# Fitting a helical minibinder to a bacterial UPF0102 protein

The surface covered by the binder combined the edge of a β-strand, an adjoining loop and one face of a helix, with charged side chains flanking a hydrophobic patch. It belonged to the bacterial UPF0102 protein AMK73_00335, and the binder was a 69-residue helical miniprotein.

Target sequence: MGRRGEREAADHLKRLGYTILERNYRIRQGEIDLVAFRDGVLAFVEVRAQTEPAMVDALYTITRRKQRRIIKAAQTYVALNAVERGEVELRFDVVAVLFNDRGQRRDIRHIEGAFQETPKGFT

Starting binder: DEVLELRAFVEAVKNGELTPEEFREKFREVFGDASESVEERHLKSYFESPEEFLKSLEEILEIFEEEEQ

Modelled complex:
């Protein structure tokens, strides 16, 4: 389900005009499911997949701990790939993929900017 | 401590060319068991331009140090 959810999310993003730059970027500090680019936006995408019935709003909720790990991985990605931050906007998205009980994709929801890069310091 | 490990990596790059094995050891000390494609991509980037790679590491060091505040 997770790999299929990621493939569905990637195909959805491609249909919207994104280029997929990275899949399953993983370091000790965190993991990013997809890195996608469109129109000057570098989107770091968390993919959520569930079989119905599901509470849709719960699919979009990402713990602050998970958010910090994604952000740190994204910052590392940007630095190591020499991304010019003044040339692109960084955005953290969620793509939720819902399947019916027969394994057919029922819905895809894309929440742009589901959370923001945290300023200095942690609470 | 990942900050100490990253500082050591920065110094290693500053002090001379790393062999591929030395690079992989330092990279893994800091970033862990990254996916094979990630590790190899950054190994290539290092050998193409050690100076640019150093700038990237120094940016990451600032990020890690600020998080410890």
């Amino acid at each position: 389900m997770g790999r299929r959810g990621e493939r569905e999310a990637a195909d959805h993003l491609k249909r919207l005009g994104y280029t997929i730059l990275e899949r399953n970027y993983r370091i000790r500090q965190g993991e990013i499911d997809l890195v996608a680019f469109r129109d000057g936006v570098l989107a770091f995408v968390e993919v959520r997949a569930q079989t119905e019935p599901a509470m849709v709003d719960a699919l979009y909720t990402i713990t602050r701990r998970k958010q910090r790990r994604i952000i740190k991985a994204a910052q590392t990605y940007v630095a190591l790939n020499a991304v010019e931050r003044g040339e692109v906007e960084l955005r953290f998205d969620v793509v939720a993929v819902l399947f019916n009980d027969r394994g057919q994709r029922r819905d895809i929801r894309h929440i742009e900017g589901a959370f923001q890069e945290t300023p200095k310091g942690f609470t | 401590d990942e900050v100490l490990e990253l500082r050591a990596f920065v110094e290693a790059v500053k002090n001379g060319e790393l062999t591929p094995e030395e690079f992989r050891e330092k990279f893994r000390e800091v970033f862990g068991d990254a996916s094979e494609s990630v590790e190899e991509r950054h190994l290539k980037s290092y050998f193409e331009s050690p100076e640019e790679f150093l700038k990237s590491l120094e940016e990451i060091l600032e990020i890690f140090e600020e998080e410890e505040q």

All structures and effects described here were computed, and none was measured experimentally. A script chose the swaps, always in the binder, and each variant was built from and compared with the best design so far, the incumbent.

## The strand edge and the target's R28

G32E, in the loop after the binder's second helix, was predicted to weaken binding greatly. The glycine had only grazed the target's R28, and with glutamate there the complex could not be modelled reliably. An acid beside an arginine might seem attractive, but this turn may have needed the backbone angles that glycine adopts most easily.

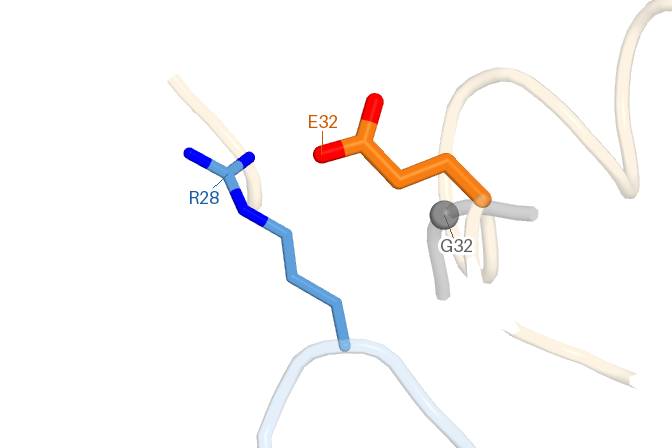
G32E beside the target's R28, with the old side chain in gray, the new one in orange and target residues in blue. Throughout, dashed lines are the polar contacts of just the one model drawn; a bond that most other predictions lack is treated as absent in the text.

With E29P, in helix 2, predicted affinity was far lower. The position kept its backbone hydrogen bond to the target's R28, and the binder's H42 even gained a bond to the target's Y25. The contacts therefore did not explain the loss, although proline, which lacks an amide hydrogen, may have strained the helix.

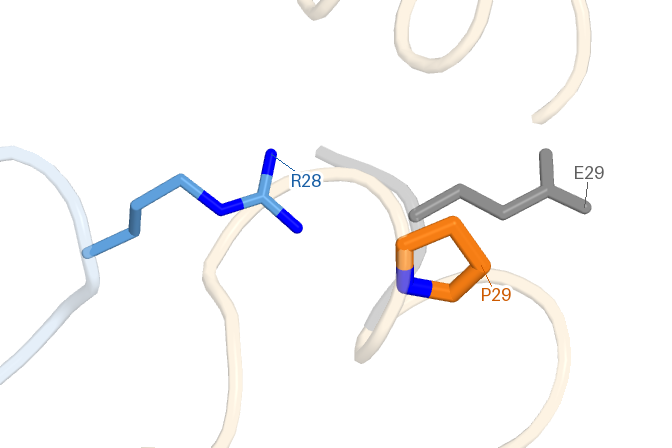
E29P, shown with the target's R28.

S35T, in the loop before helix 3, left predicted affinity about the same. Serine had lain at the fringe of the target's N24 and R26. Threonine hydrogen-bonded to the backbone of both, including a backbone-to-backbone bond with R26, and the binder's A34 settled against the target's I27. The added contacts brought no clear advantage, and the starting design remained the incumbent.

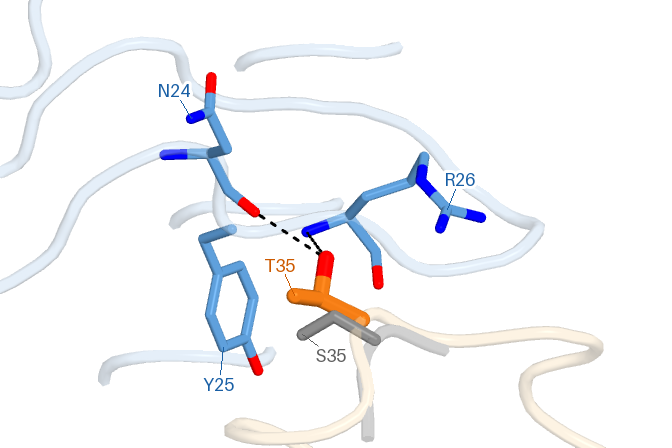
S35T alongside the target's N24, Y25 and R26.

V30L, near the end of helix 2, was predicted to weaken binding. Valine and leucine both made backbone hydrogen bonds to the target's R28 and Q29, so no lost contact accounted for the result. The longer side chain perhaps fitted less well within the binder.

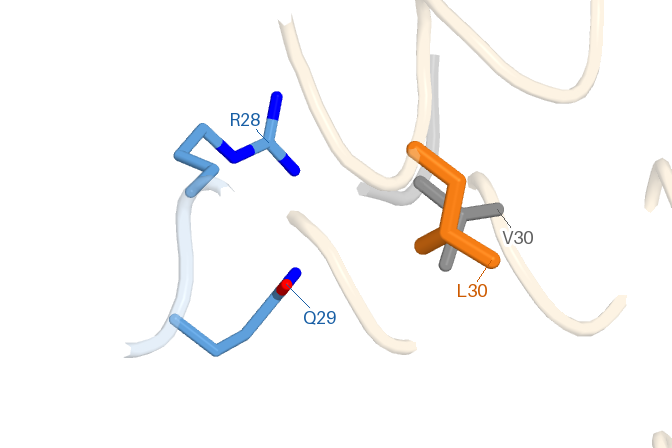
V30L with the target's R28 and Q29.

E5L, in helix 1, lowered predicted affinity sharply. The glutamate had formed a salt bridge with the target's R28, and without it no dependable binding arrangement emerged. Leucine could offer the arginine neither an opposite charge nor a side-chain hydrogen bond, a plausible cause of the loss.

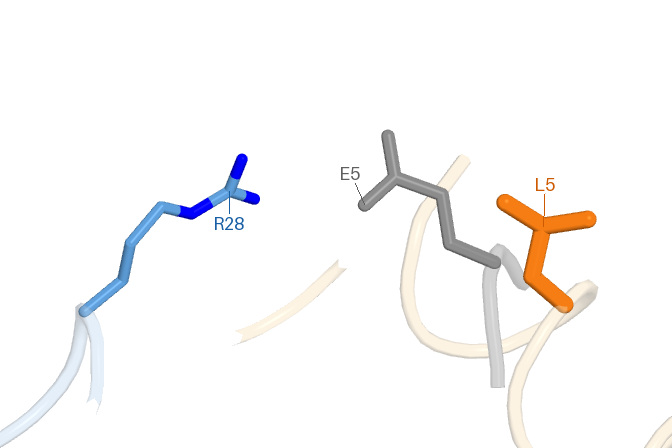
E5L next to the target's R28.

Predicted binding was also far weaker for E5V+A34E+F64H, whose placement on the target was uncertain. Valine again removed the acid that paired with the target's R28. In the binder's loop, a charge replaced an alanine that had brushed the target's R26 and I27, while in helix 4 a more polar ring replaced the phenylalanine resting on the target's Q29 and K72. The result agreed with E5L but could not be assigned to one swap.

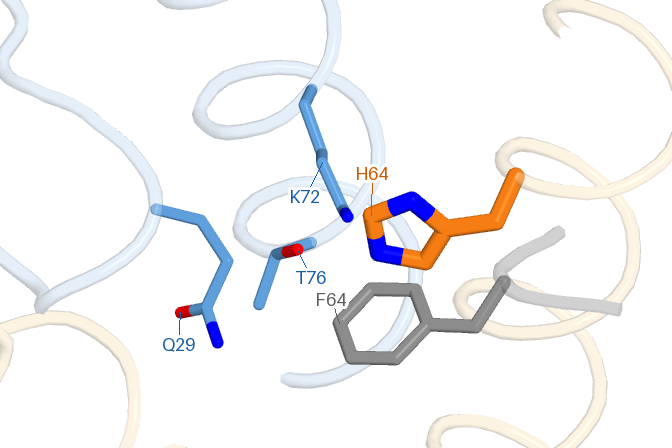
F64H, with the variant laid onto the earlier design's pose, near the target's Q29, K72 and T76.

## The target's helix and its flanks

H42Q, in helix 3, was predicted to strengthen binding. Histidine had packed against the target's L80, and glutamine did the same. The contacts gave no clear reason for the gain, though a flexible, neutral amide may have suited the edge of the hydrophobic patch better than a rigid ring. This variant became the incumbent.

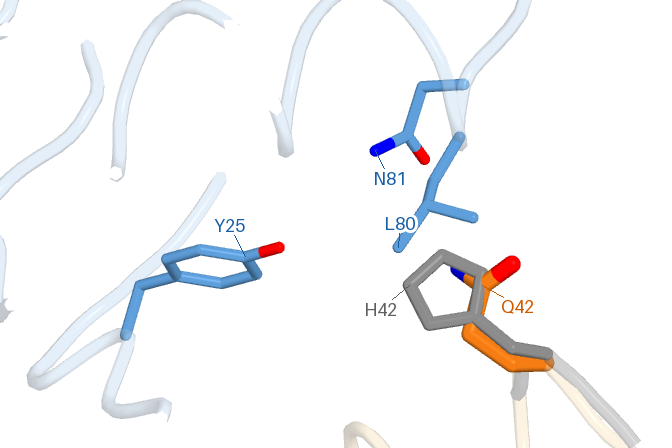
H42Q among the target's Y25, L80 and N81.

For D33G+R41L+E59K, predicted affinity fell steeply, and the model could not settle on a complex. The binder's loop residue D33 had lightly touched the target's R26, R41 in helix 3 had formed a salt bridge with the target's E22, and E59 in helix 4 had lain against the target's A79. Losing the salt bridge was one likely cost, but a looser loop or the charge reversal could also have contributed.

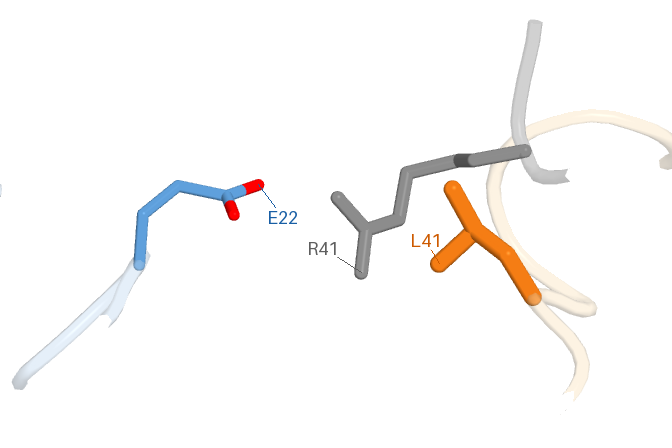
R41L and the target's E22, with the variant superimposed on the earlier design's pose.

V30Q+F31Y+F64L was predicted to bind much more weakly, with no trustworthy orientation. In helix 2 of the incumbent, V30 had bonded through its backbone to the target's R28 and Q29, while F31 had packed on the target's I27 and T76 and paired with the backbone of its R28. Tyrosine brought a hydroxyl into that largely nonpolar contact, and leucine removed the binder's ring from the target's Q29 and K72. The separate costs were unknown.

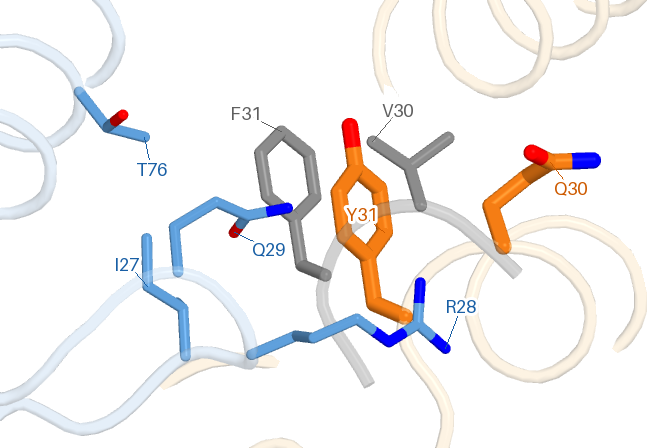
F31Y and V30Q, placed on the earlier design's pose, with the target's I27, R28, Q29 and T76.

R28E+F31Y+I63F likewise gave far lower predicted affinity and an unreliable complex. The binder's own R28, in helix 2, had made a backbone hydrogen bond to the target's R28, and the binder's I63, in helix 4, had packed against the target's Q75. The variant reversed the charge of the first and enlarged the second. The recurrence of F31Y cast suspicion on tyrosine without isolating its effect.

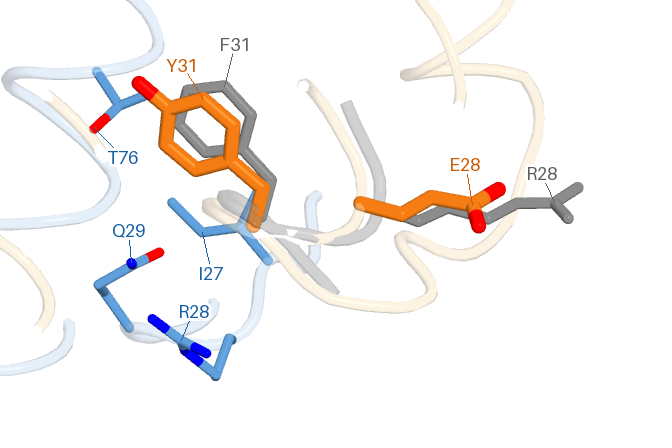
F31Y and R28E facing the target's I27, R28, Q29 and T76.

S56L, in helix 4, was predicted to weaken binding. Serine had touched the target's L80 and hydrogen-bonded to the backbone of its A79. Leucine gave up that bond and spread across A79, L80 and A82. Elsewhere, the binder's S35 gained backbone bonds to the target's N24 and R26, but its I60 lost contact with the target's T76. The extra hydrophobic bulk may have disturbed how helix 4 was seated.

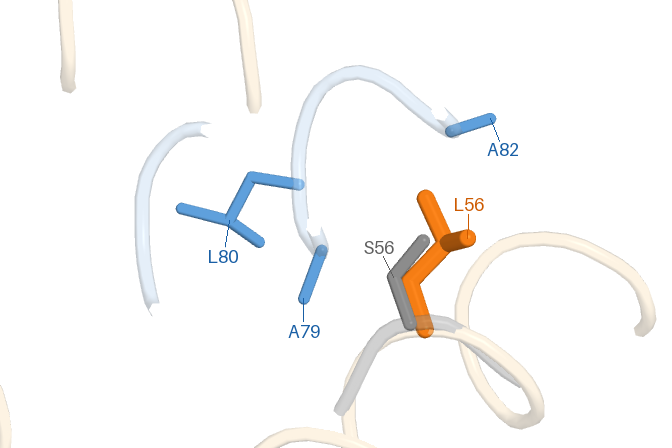
S56L against the target's A79, L80 and A82.

S35T, now tried alongside the binder's Q42, made no appreciable difference to predicted binding. As before, threonine turned a glancing contact into hydrogen bonds with the backbone of the target's N24 and R26, and the binder's A34 met the target's I27. Either small hydroxyl residue seemed acceptable, and serine stayed.

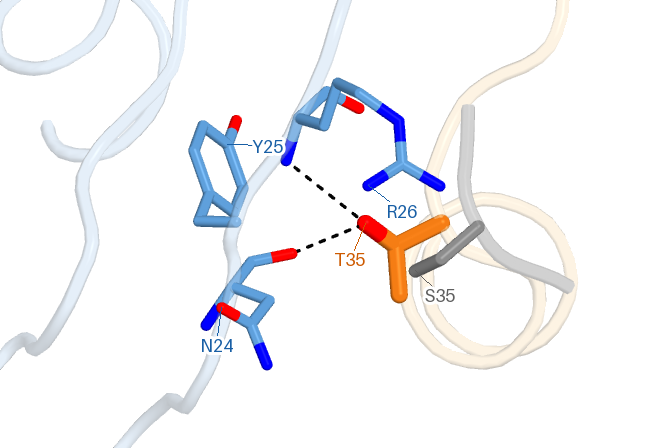
S35T by the target's N24, Y25 and R26.

Predicted affinity was higher with Q42N+S56N+I60V. The shorter amide at binder position 42 drew back from the target's L80. The binder's N56 packed on the target's A79 and L80 without serine's hydrogen bond, and V60, in helix 4, kept the target's T76 and L80 while releasing A79. In the loop, the binder's A34 gained contact with the target's I27, and S35 bonded to the backbone of the target's N24 and R26.

Trimming two side chains may have let the binder sit more comfortably, although no single swap could be credited. All three were carried into the new incumbent.

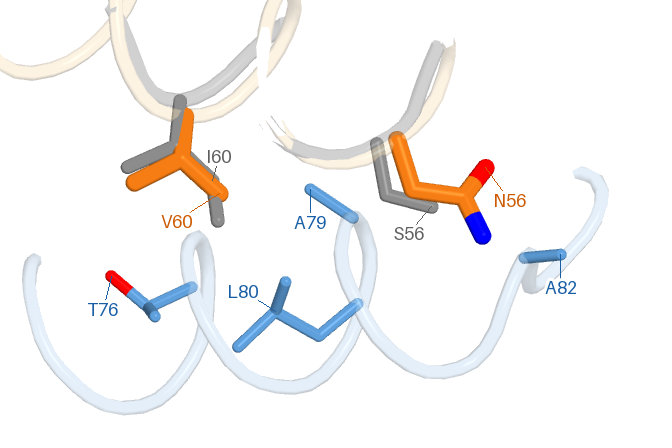
I60V and S56N over the target's T76, A79, L80 and A82.

## The central contacts and the target's loop

R28W+F31E+V38I was predicted to weaken binding severely, leaving the binder's position unresolved. Tryptophan added bulk where the binder's backbone had bonded to the target's R28, and isoleucine enlarged the helix 3 residue resting on the target's Y25. Glutamate replaced the ring that had covered the target's I27 and T76. Burying a charge there seemed the likeliest problem, but it was not tested alone.

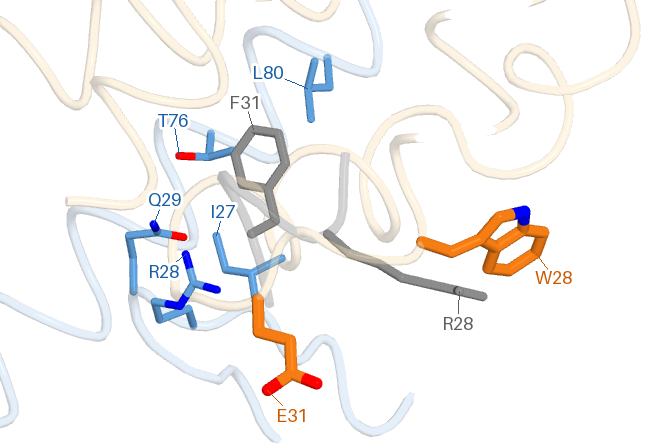
F31E and R28W, overlaid on the earlier design's pose, with the target's I27, R28, Q29, T76 and L80.

V30P caused a large drop in predicted affinity, and no convincing complex formed in the model. Proline may have distorted the end of helix 2, from which valine's backbone had reached the target's R28 and Q29. Together with V30L, this suggested that a residue can be sensitive to replacement even when it meets the target through its backbone.

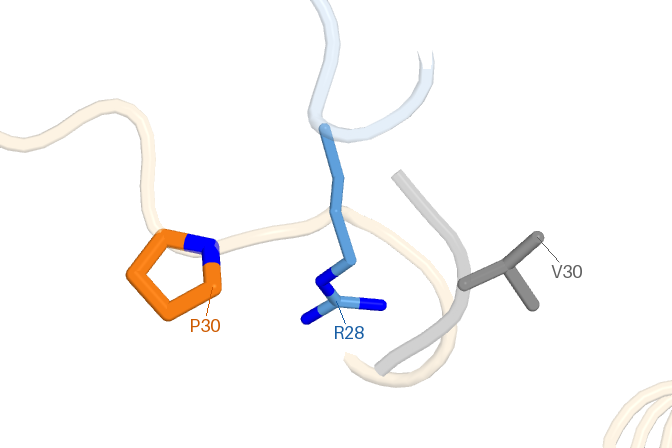
V30P near the target's R28, with the variant set onto the earlier design's pose.

With E2Y, at the start of helix 1, predicted binding was weaker. Glutamate had hydrogen-bonded to the target's Q29 and formed a salt bridge with its K72, whereas tyrosine simply lay against the target's R28 and Q29. The binder's R28 and V30 also lost their backbone bonds to that loop. New packing by the binder's F31, I63 and E66, on the target's L80, K72 and K120 respectively, apparently did not make up for the lost polar contacts.

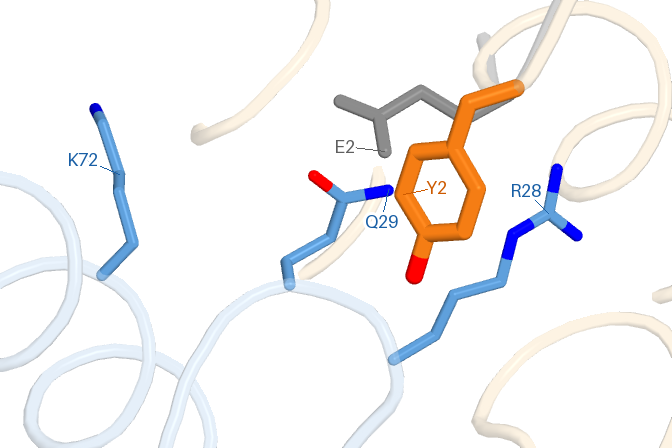
E2Y with the target's R28, Q29 and K72.

## Around the target's L80

N42S left predicted affinity essentially unchanged. Asparagine and serine both only skimmed the target's L80, and a new contact between the binder's E66 and the target's K120 brought no evident benefit. Close packing seemed unnecessary at this helix 3 position, and the incumbent kept asparagine.

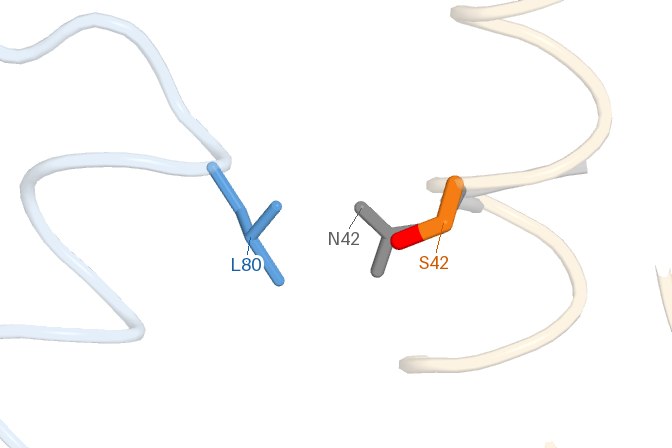
N42S beside the target's L80.

A8E+N56K+E67D was predicted to bind about as well as the incumbent, which stayed. Binder position 8, in helix 1, had no steady target contact before or after. Lysine packed on the target's A79 and L80 as asparagine had, and aspartate near the end of helix 4 preserved the packing and salt bridge with the target's K72. The binder's F31 lost contact with the target's T76, at no evident net cost.

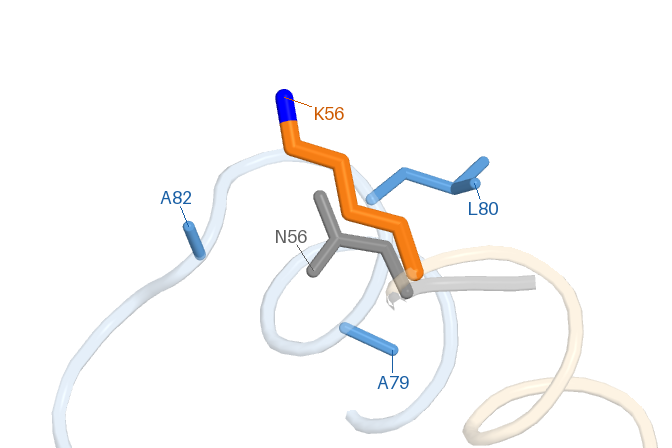
N56K with the target's A79, L80 and A82.

V38M+R41H+N56P was predicted to weaken binding substantially. Methionine extended the binder's contact from the target's Y25 to I27, but histidine lost arginine's salt bridge to the target's E22 and its hydrogen bond to N81. Proline in helix 4 kept only the target's L80. The binder also lost the contact of F31 with the target's T76 and the bond from S35 to the target's N24. Both the missing salt bridge and a disturbed helix were plausible causes.

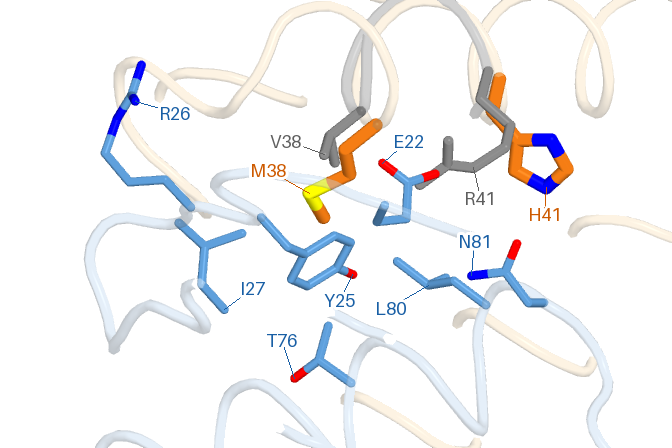
V38M and R41H among the target's E22, Y25, R26, I27, T76, L80 and N81.

## What this target wants from a binder

The best design was the Q42N+S56N+I60V variant, which differed from the start by H42N+S56N+I60V. Its complex was modelled with confidence, and its predicted affinity was far higher than that of the starting binder.

Final binder: DEVLELRAFVEAVKNGELTPEEFREKFREVFGDASESVEERNLKSYFESPEEFLKNLEEVLEIFEEEEQ

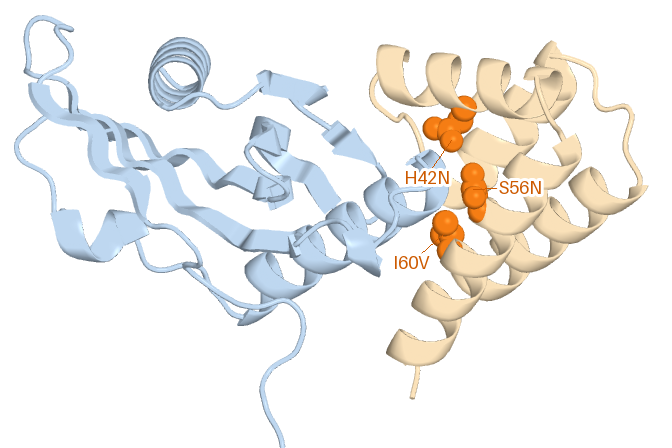
The whole final complex, with the target in pale blue, the binder in pale orange and the side chains that differ from the start as orange spheres.

The predictions favored a binder whose residues 28 to 35 presented their backbone to the target's strand and loop, from N24 to Q29. They favored keeping the binder's V30 and G32, with serine or threonine at 35. Nonpolar binder residues supplied most of the packing: F31 on the target's I27 and T76, V38 on Y25, V60 on T76 and L80, I63 on Q75, and F64 on Q29 and K72. These five were changed only in combinations, so their individual requirements remained less certain.

Around this core, the predictions favored complementary charges: binder acids at 2 and 67 for the target's K72, and arginine at 41 for the target's E22. Glutamate at binder position 5 also appeared important, although its salt bridge was not among the final design's contacts. Near the target's L80, polar residues fared best, with an amide or serine at binder position 42 and asparagine or lysine at 56.

The predictions argued against proline in the binder's contacting helices, leucine at 30 or 56, and hydrophobic replacements for the acids at 2 and 5. Additional contacts alone did not reliably raise predicted affinity, and the best design carried smaller side chains than the start at two of its three changed positions.